Mutating a nanobody against a Sphingobacterium DUF4783 protein

The target is a DUF4783 domain-containing protein from Sphingobacterium, and the sequence used here may be just one domain of it.

Target sequence: MITPNMADLNDTLLVELRTGNAKNIARFFGSNITLSILNEDGLYSKYQAEMLLQGFLSKNKPSAVKLLQKITNKTNYSYYVYQLSSNKNLFRVFIKISLSKSGQTIEEFRVEKQASK

The site has two parts. One is a stretch of strand and loop from Ile37 to Tyr44, including the polar Asn39 and the acidic Glu40. The other is a helical face made of Tyr47, Gln48, Met51, Leu52, Gly55, Phe56 and Lys59.

Starting nanobody: DVQLQASGGGSVQAGGSLRLSCVASQNIDDSNAMGWYRQVPGSQRERVALIQFDFTVYAGSVEGRFTISRDNAKNSIYLQMNNLKPEDSAVYYCRAVLDGVYWGQGTQVTVSS

Predicted structure:
């Protein structure tokens, strides 16, 4: 029995971040997730994290998203860094993904504002 | 240094209402997460309510009874607490995320049956 390679979440995350659709991103959240939006760090339920992320994306509607860095190691984790542009603001989005035989789960989601002035 | 001044606590009978206020010593805006936490002796502080970008999160035990609100012009947040229960008795702390995490000194809420 051969398990196929798990699809890279990058394409999905690029689309859903660009769309600003927190619900579709949250489908990959674990039942609890470490969420940090502009230094508000906390452990939230999947639903709470979806609501807070939707709040950020609604107020900071993305106009462009690009992958800056992808780190995959042999220890069951992948780490993605995106740049998210919204109006005149730039944000970095850091996503830590747990890799298992059954799928990929977002364990940490962080948003930081880049210095723009 | 940032100061958070919480007020509005007191004693009330079950079913009553209280309104907590917290004033920050510096300007706040929608991106600054602000919240209320509570603690009974011997337990960890628990998150009661949080607001960021005008989206709110509540502890399940208070949903429908408590409402957090924000007035950035007054550098303030509030917690309207309705239909209070003895289980709500605790010291209530406001918390702000600005250039760091800051806590108020707390205000006691005591609900008697």
């Amino acid at each position: 029995m051969i398990t196929p390679n798990m699809a890279d979440l990058n394409d999905t995350l690029l689309v859903e971040l660009r769309t600003g659709n927190a619900k579709n991103i949250a489908r990959f959240f674990g039942s609890n997730i470490t969420l940090s939006i502009l230094n508000e760090d906390g452990l939230y339920s999947k639903y709470q994290a979806e609501m807070l992320l939707q709040g950020f994306l609604s107020k900071n509607k993305p106009s462009a998203v690009k992958l800056l860095q992808k780190i995959t190691n042999k220890t069951n984790y992948s780490y993605y860094v995106y740049q998210l542009s919204s109006n005149k603001n730039l944000f970095r989005v850091f996503i830590k993904i747990s890799l298992s035989k059954s799928g990929q789960t977002i364990e940490e989601f962080r948003v930081e504002k880049q210095a723009s002035k | 240094d940032v100061q958070l001044q919480a007020s509005g606590g007191g004693s009330v009978q079950a079913g009553g209402s209280l309104r907590l206020s917290c004033v920050a010593s510096q300007n706040i805006d929608d991106s600054n997460a602000m919240g209320w936490y509570r603690q009974v002796p011997g337990s960890q502080r628990e998150r009661v309510a949080l607001i960021q970008f005008d989206f709110t999160v509540y502890a399940g035990s208070v949903e429908g009874r408590f409402t957090i609100s924000r007035d950035n012009a007054k550098n303030s947040i509030y917690l309207q607490m309705n239909n209070l229960k003895p289980e709500d008795s605790a010291v209530y702390y406001c918390r702000a995320v600005l250039d760091g995490v800051y806590w108020g000194q707390g205000t006691q809420v005591t609900v008697s049956s």

Numbering runs sequentially along each chain and follows no antibody scheme. At the start, the binder's CDR2 lies across the target's helix and reaches its strand, while CDR1 and CDR3 meet the target around Glu40. The binder's framework Arg47 touches target Tyr44 and Gln48, and its Asp30 pairs with target Lys59. All the structures are computer models, and every effect on binding is predicted from them, with nothing measured. Each mutant is made from, and compared with, the best design so far, which I'll call the incumbent.

1. Binder Gln52 to Arg. This CDR2 glutamine rests against target Ile37 and hydrogen-bonds to its backbone. The mutant should bind far less avidly than the incumbent. It has no reliable docked position, so there are no new contacts to inspect. Arginine can also donate hydrogen bonds, and why it fares poorly in this sequence is unclear.

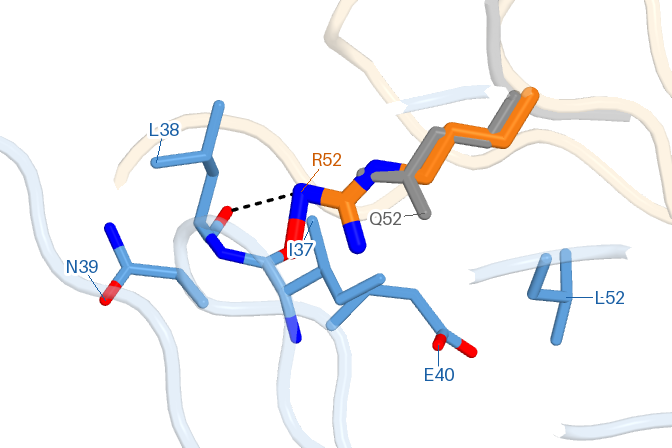
Gln52 to Arg near target Ile37, Leu38, Asn39, Glu40 and Leu52, with the old side chain gray, the new one orange and target residues blue. In every panel, a dashed line is a polar contact in that particular model; a bond that most other predictions lack is treated as absent in the text.

2. Binder Leu50 to Pro. The leucine, in CDR2, nestles against target Glu40, Tyr44 and Leu52, spanning both parts of the site. Predicted affinity decreases relative to the incumbent, and the binder's placement becomes uncertain. Proline has less reach and no backbone NH, so it probably gives up packing and may distort the binder's strand.

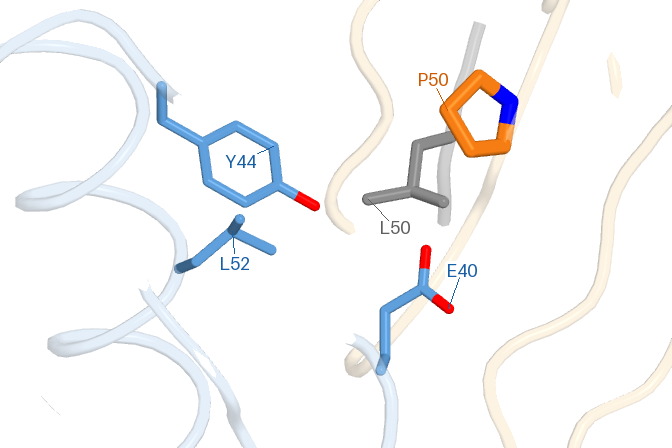
Leu50 to Pro, with target Glu40, Tyr44 and Leu52.

3. Binder Gln52 to Trp. This replaces the side chain that hydrogen-bonds to the backbone of target Ile37. For this variant, computed affinity declines sharply, and no convincing complex forms. A broad, rigid indole may be unable to fit beside the target's strand while also satisfying its backbone.

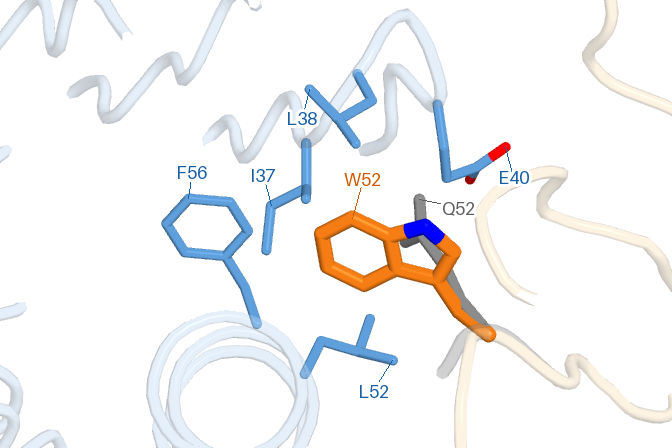
Gln52 to Trp laid onto the earlier design's pose, with target Ile37, Leu38, Glu40, Leu52 and Phe56.

4. Binder Ala33 to Glu. The small CDR1 alanine sits directly against target Glu40. Predicted affinity after the mutation stands far below the incumbent's, with no dependable binding mode. The likely trouble is a carboxylate pushed up against another carboxylate, though the added bulk could hurt too.

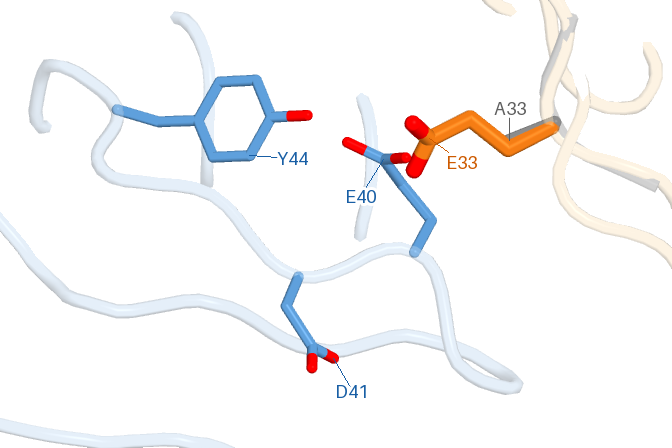
Ala33 to Glu laid onto the earlier design's pose, with target Glu40, Asp41 and Tyr44.

5. Binder Leu50 to Tyr. An aromatic ring replaces the leucine lying among target Glu40, Tyr44 and Leu52. Here's the deal with this variant: it is predicted to bind much worse. The model cannot place it with any certainty. My reading is that the space suits a compact, branched side chain, and a long, flat ring crowds it.

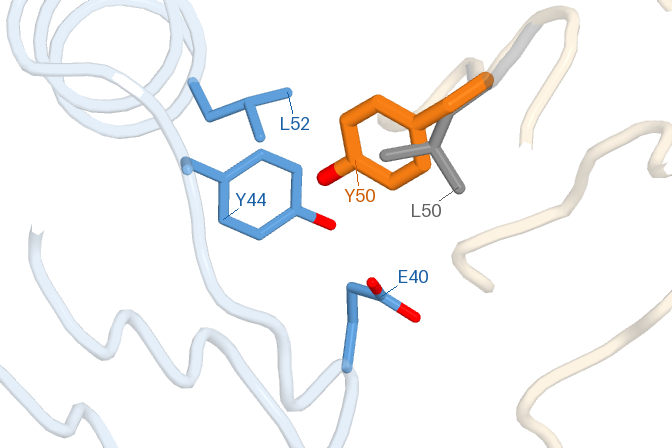
Leu50 to Tyr laid onto the earlier design's pose, with target Glu40, Tyr44 and Leu52.

6. Binder Phe55 to Tyr. This CDR2 ring lies on the target's helix at Met51 and Gly55. The mutant should bind more avidly than the incumbent, and it takes over. Tyrosine keeps both contacts and adds target Gln54, while the backbone of binder Tyr58 gains a hydrogen bond to target Gln48. The hydroxyl has no evident hydrogen-bond partner, but it plausibly suits a polar edge of the helix while the ring preserves the packing.

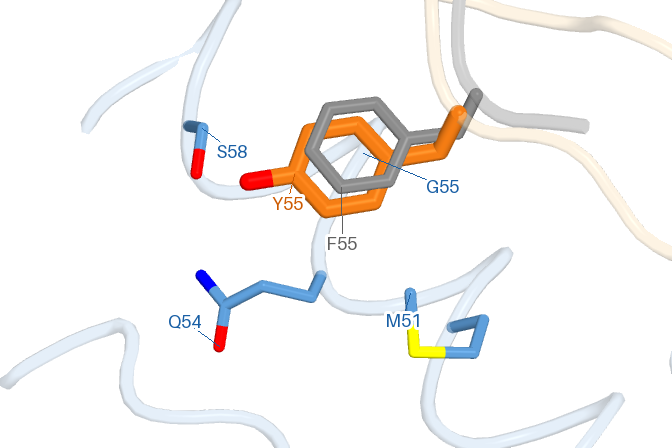
Phe55 to Tyr, with target Met51, Gln54, Gly55 and Ser58.

7. Binder Val57 to Thr. The CDR2 valine packs against target Gln48 and Leu52. Affinity following the mutation is expected to decrease. The binder docks differently, with Thr57 hydrogen-bonding to target Arg92, outside the original site. Threonine has nearly valine's shape, so swapping a methyl for a hydroxyl probably weakens a nonpolar contact that helps seat the binder on the helix.

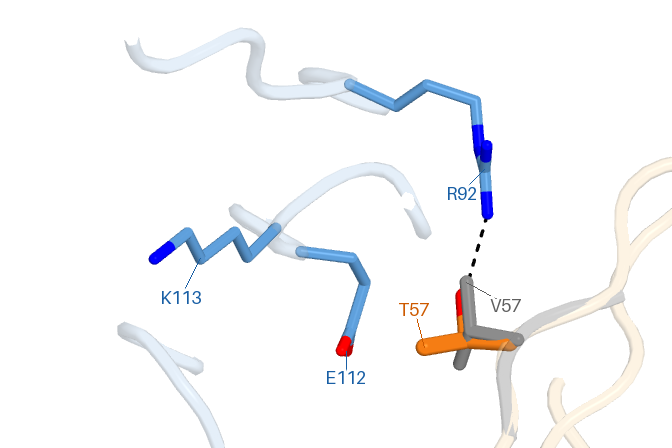
Val57 to Thr with the old binder laid onto the new pose, showing target Arg92, Glu112 and Lys113.

8. Binder Leu50 to Phe. A ring without a hydroxyl now replaces the leucine touching target Glu40, Tyr44 and Leu52. For this variant, modelled affinity declines steeply, and no trustworthy pose emerges. Since tyrosine behaves the same way, the ring's size and shape look like the shared problem.

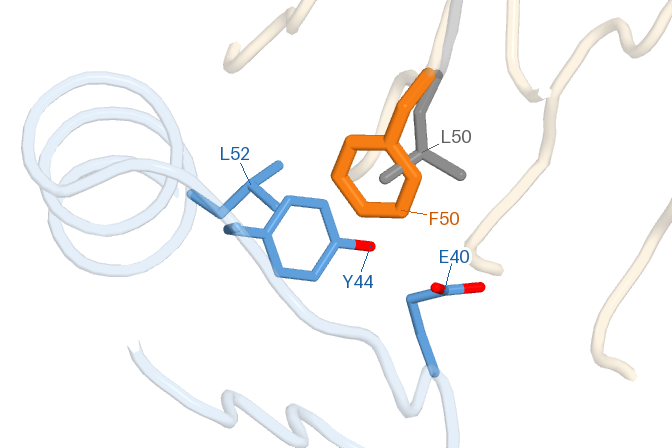
Leu50 to Phe laid onto the earlier design's pose, with target Glu40, Tyr44 and Leu52.

9. Binder Gln52 to Arg, now with Tyr55 in place. The glutamine still touches target Ile37 and bonds to its backbone. Predicted affinity stands above the incumbent's, so Arg52 is carried forward with Tyr55. Arginine keeps both Ile37 interactions, and the surroundings shift: binder Tyr55 gains target Gln48 and Leu52, and binder Val57 gains target Tyr44. The binder also loses its Asp30 salt bridge to target Lys59, its Arg47 hydrogen bond to target Gln48 and its Leu50 contact with target Leu52. This same mutation does badly alongside Phe55, so its predicted value depends on context. Perhaps arginine and tyrosine together allow a better seating on the helix.

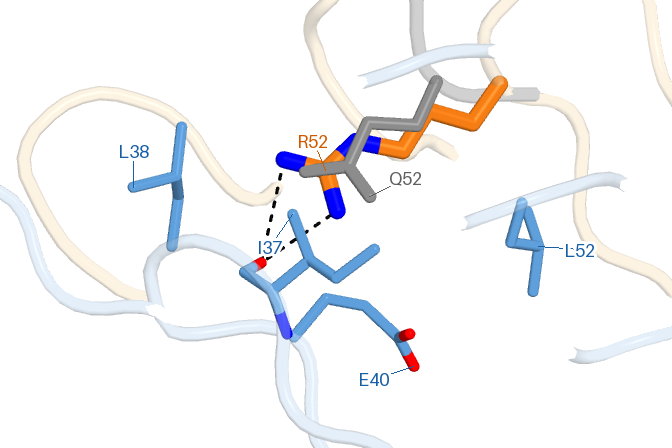
Gln52 to Arg, with target Ile37, Leu38, Glu40 and Leu52.

10. Binder Arg52 to Ile. The arginine supplies packing and a hydrogen bond at target Ile37. The short version is that this variant is expected to bind much worse. It finds no well-defined position on the target. Isoleucine is shorter and its side chain cannot donate a hydrogen bond, which likely leaves the strand's backbone without a partner.

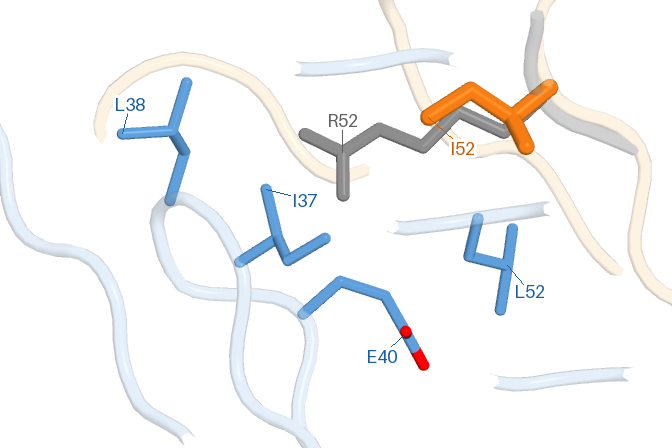
Arg52 to Ile laid onto the earlier design's pose, with target Ile37, Leu38, Glu40 and Leu52.

11. Binder Arg95 to Gln. This CDR3 arginine forms a salt bridge with target Glu40. The mutant should bind far less avidly than the incumbent, and its docking is unresolved. Glutamine is polar but shorter and neutral, which suggests that Glu40 needs a positive partner able to reach it.

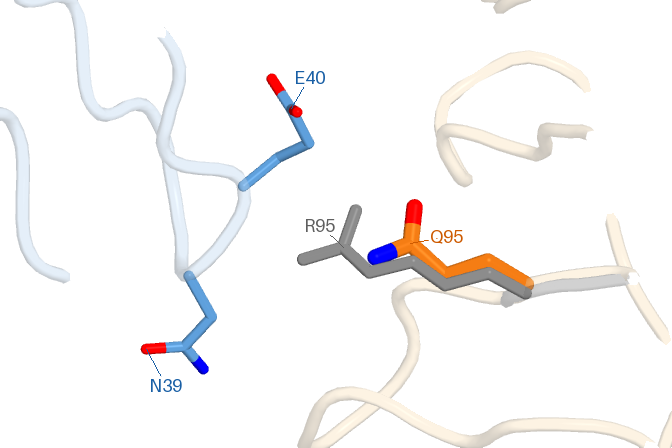
Arg95 to Gln laid onto the earlier design's pose, with target Asn39 and Glu40.

12. Binder Leu98 to Phe. This CDR3 leucine has no consistent contact with the target. Predicted affinity increases over the incumbent's, and Phe98 joins Arg52 and Tyr55. The ring only grazes target Asn39, too little to explain the gain. An effect on the shape of CDR3 is possible, but that is a guess.

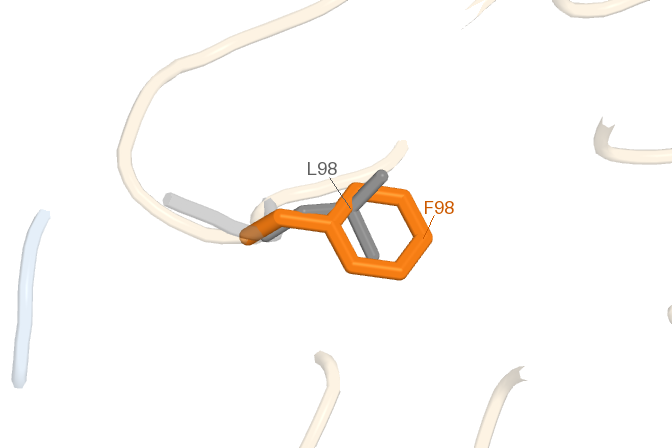
Leu98 to Phe, with no target residue close enough to be drawn.

13. Binder Arg52 to Gln. This restores the original residue at the contact with target Ile37, keeping Tyr55 and Phe98. For this variant, computed affinity falls a long way. Glutamine still packs on Ile37 and bonds to its backbone. Binder Arg47 trades a hydrogen bond with target Tyr44 for one with Gln48, binder Leu50 gains target Tyr44 and Leu52, and binder Val57 loses target Tyr44. These exchanges don't obviously account for so large a drop. Arginine's length, or its charge near target Glu40, may matter here, although no salt bridge appears between them.

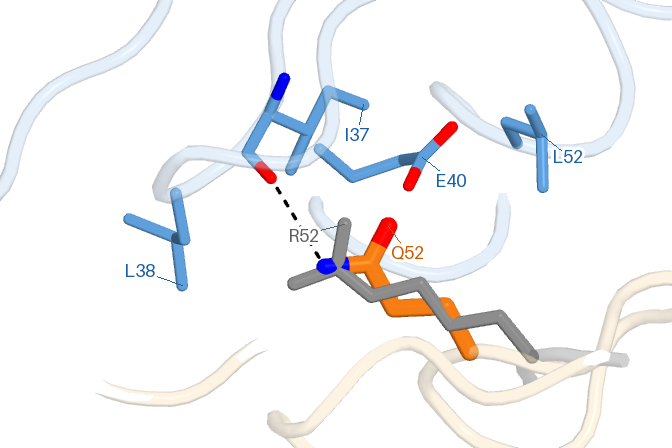
Arg52 to Gln, with target Ile37, Leu38, Glu40 and Leu52.

14. Binder Arg52 to Leu. A nonpolar side chain replaces the one bonded to the backbone of target Ile37. Predicted affinity stands far below the incumbent's. Leucine packs against target Ile37 and Leu52, but the hydrogen bond is gone, and binder Val97 loses touch with target Glu40. As with isoleucine, hydrophobic character seems a poor substitute for a long, charged donor.

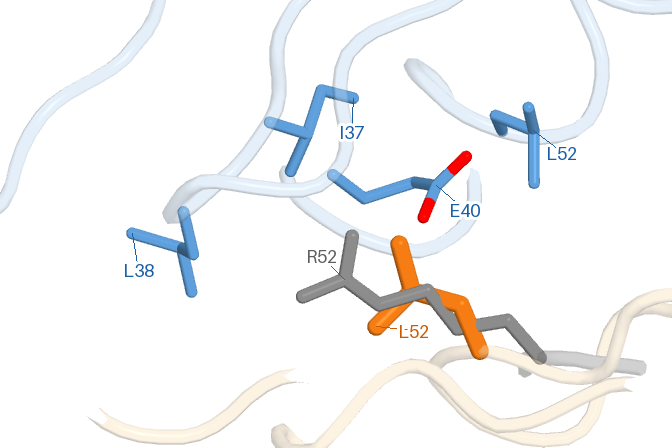
Arg52 to Leu, with target Ile37, Leu38, Glu40 and Leu52.

15. Binder Tyr55 to Pro. In the incumbent, this tyrosine covers target Tyr47, Gln48, Met51 and Leu52. Here's the deal: the variant is predicted to bind much worse, and no credible complex results. Proline cannot cover that stretch of helix, and its constrained backbone may also reshape the CDR2 turn.

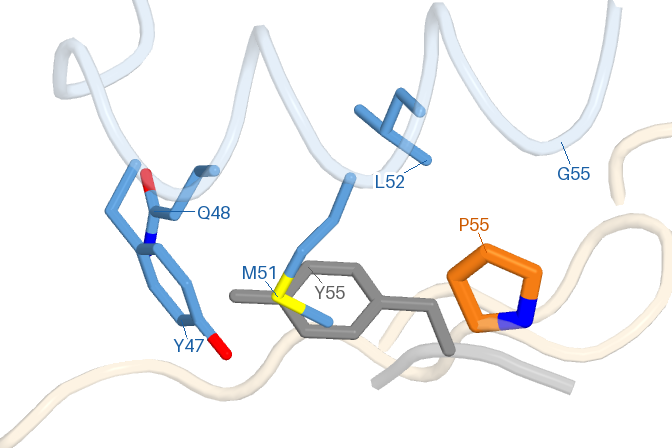
Tyr55 to Pro, with target Tyr47, Gln48, Met51, Leu52 and Gly55.

16. Binder Gly100 to His. This CDR3 glycine just brushes target Asn39. The mutant should bind about as well as the incumbent, which stays. Histidine makes the same glancing contact, and binder Arg47 loses its hydrogen bond to target Tyr44. The position probably has room to spare at the rim of the interface.

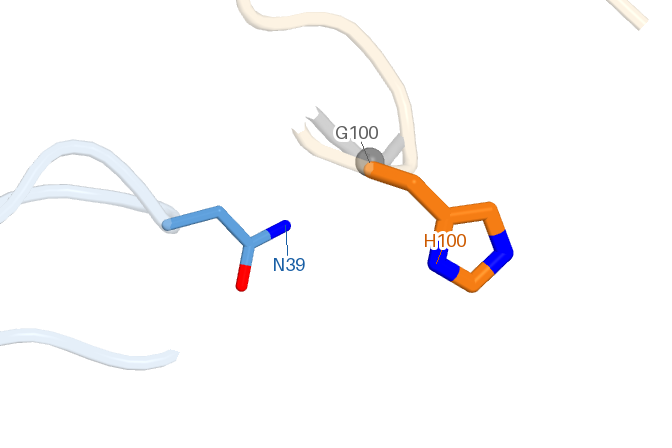
Gly100 to His, with target Asn39.

17. Binder Asp99 to Asn. This CDR3 residue hydrogen-bonds to target Asn39 through its own backbone. Predicted affinity is roughly maintained, and the incumbent keeps Asp99. Asparagine makes the same bond, probably because a main-chain contact depends little on side-chain charge.

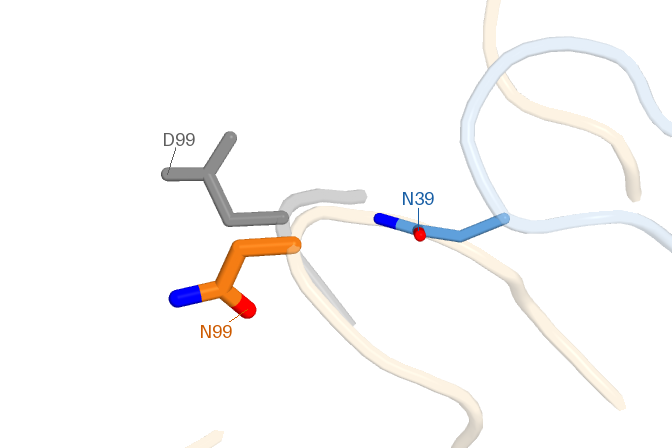
Asp99 to Asn, with target Asn39.

The best design overall is mutant 12, carrying Gln52 to Arg, Phe55 to Tyr and Leu98 to Phe. It is predicted to bind far better than the starting nanobody, though the modelled interface is only moderately certain.

Final sequence: DVQLQASGGGSVQAGGSLRLSCVASQNIDDSNAMGWYRQVPGSQRERVALIRFDYTVYAGSVEGRFTISRDNAKNSIYLQMNNLKPEDSAVYYCRAVFDGVYWGQGTQVTVSS

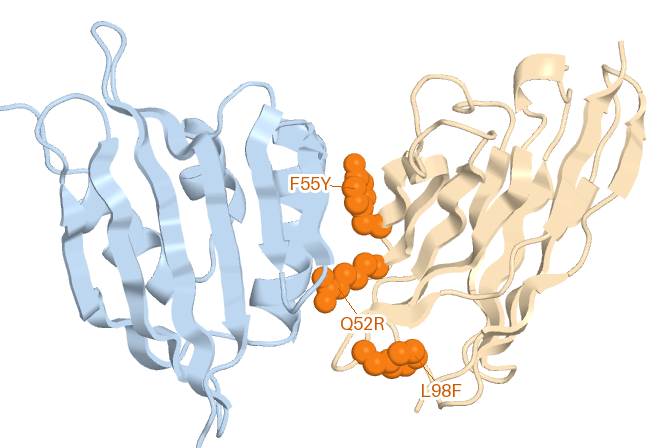
The whole final complex, with the target pale blue, the binder pale orange and side chains that differ from the start as orange spheres.

So what does this target want? Along its strand and loop, the predictions favor a positive partner for Glu40, supplied by binder Arg95, with small, neutral Ala33 nearby. They also favor a long, flexible donor at binder position 52 for the backbone of target Ile37. Arginine is preferred there once Tyr55 is present, but does badly with Phe55, so an unpromising mutation can be worth retrying after a neighbor changes.

Toward the target's helix, the predictions favor an aromatic ring at binder position 55, with tyrosine ahead of phenylalanine, and aliphatic side chains at Leu50 and Val57. Binder Phe53 lies over target Gly55, Phe56 and Lys59, binder Arg47 holds target Leu43 and Tyr44, and binder Val97 touches target Asn39 and Glu40, but none of these three is tested by mutation. At the CDR3 rim, Phe98 is favored for unclear reasons, while Asn99 and His100 are tolerated.

The binder changes the predictions argue against are an acid at 33, a neutral glutamine at 95, aromatic rings at 50, hydrophobic side chains at 52, threonine at 57, and proline at 50 or 55.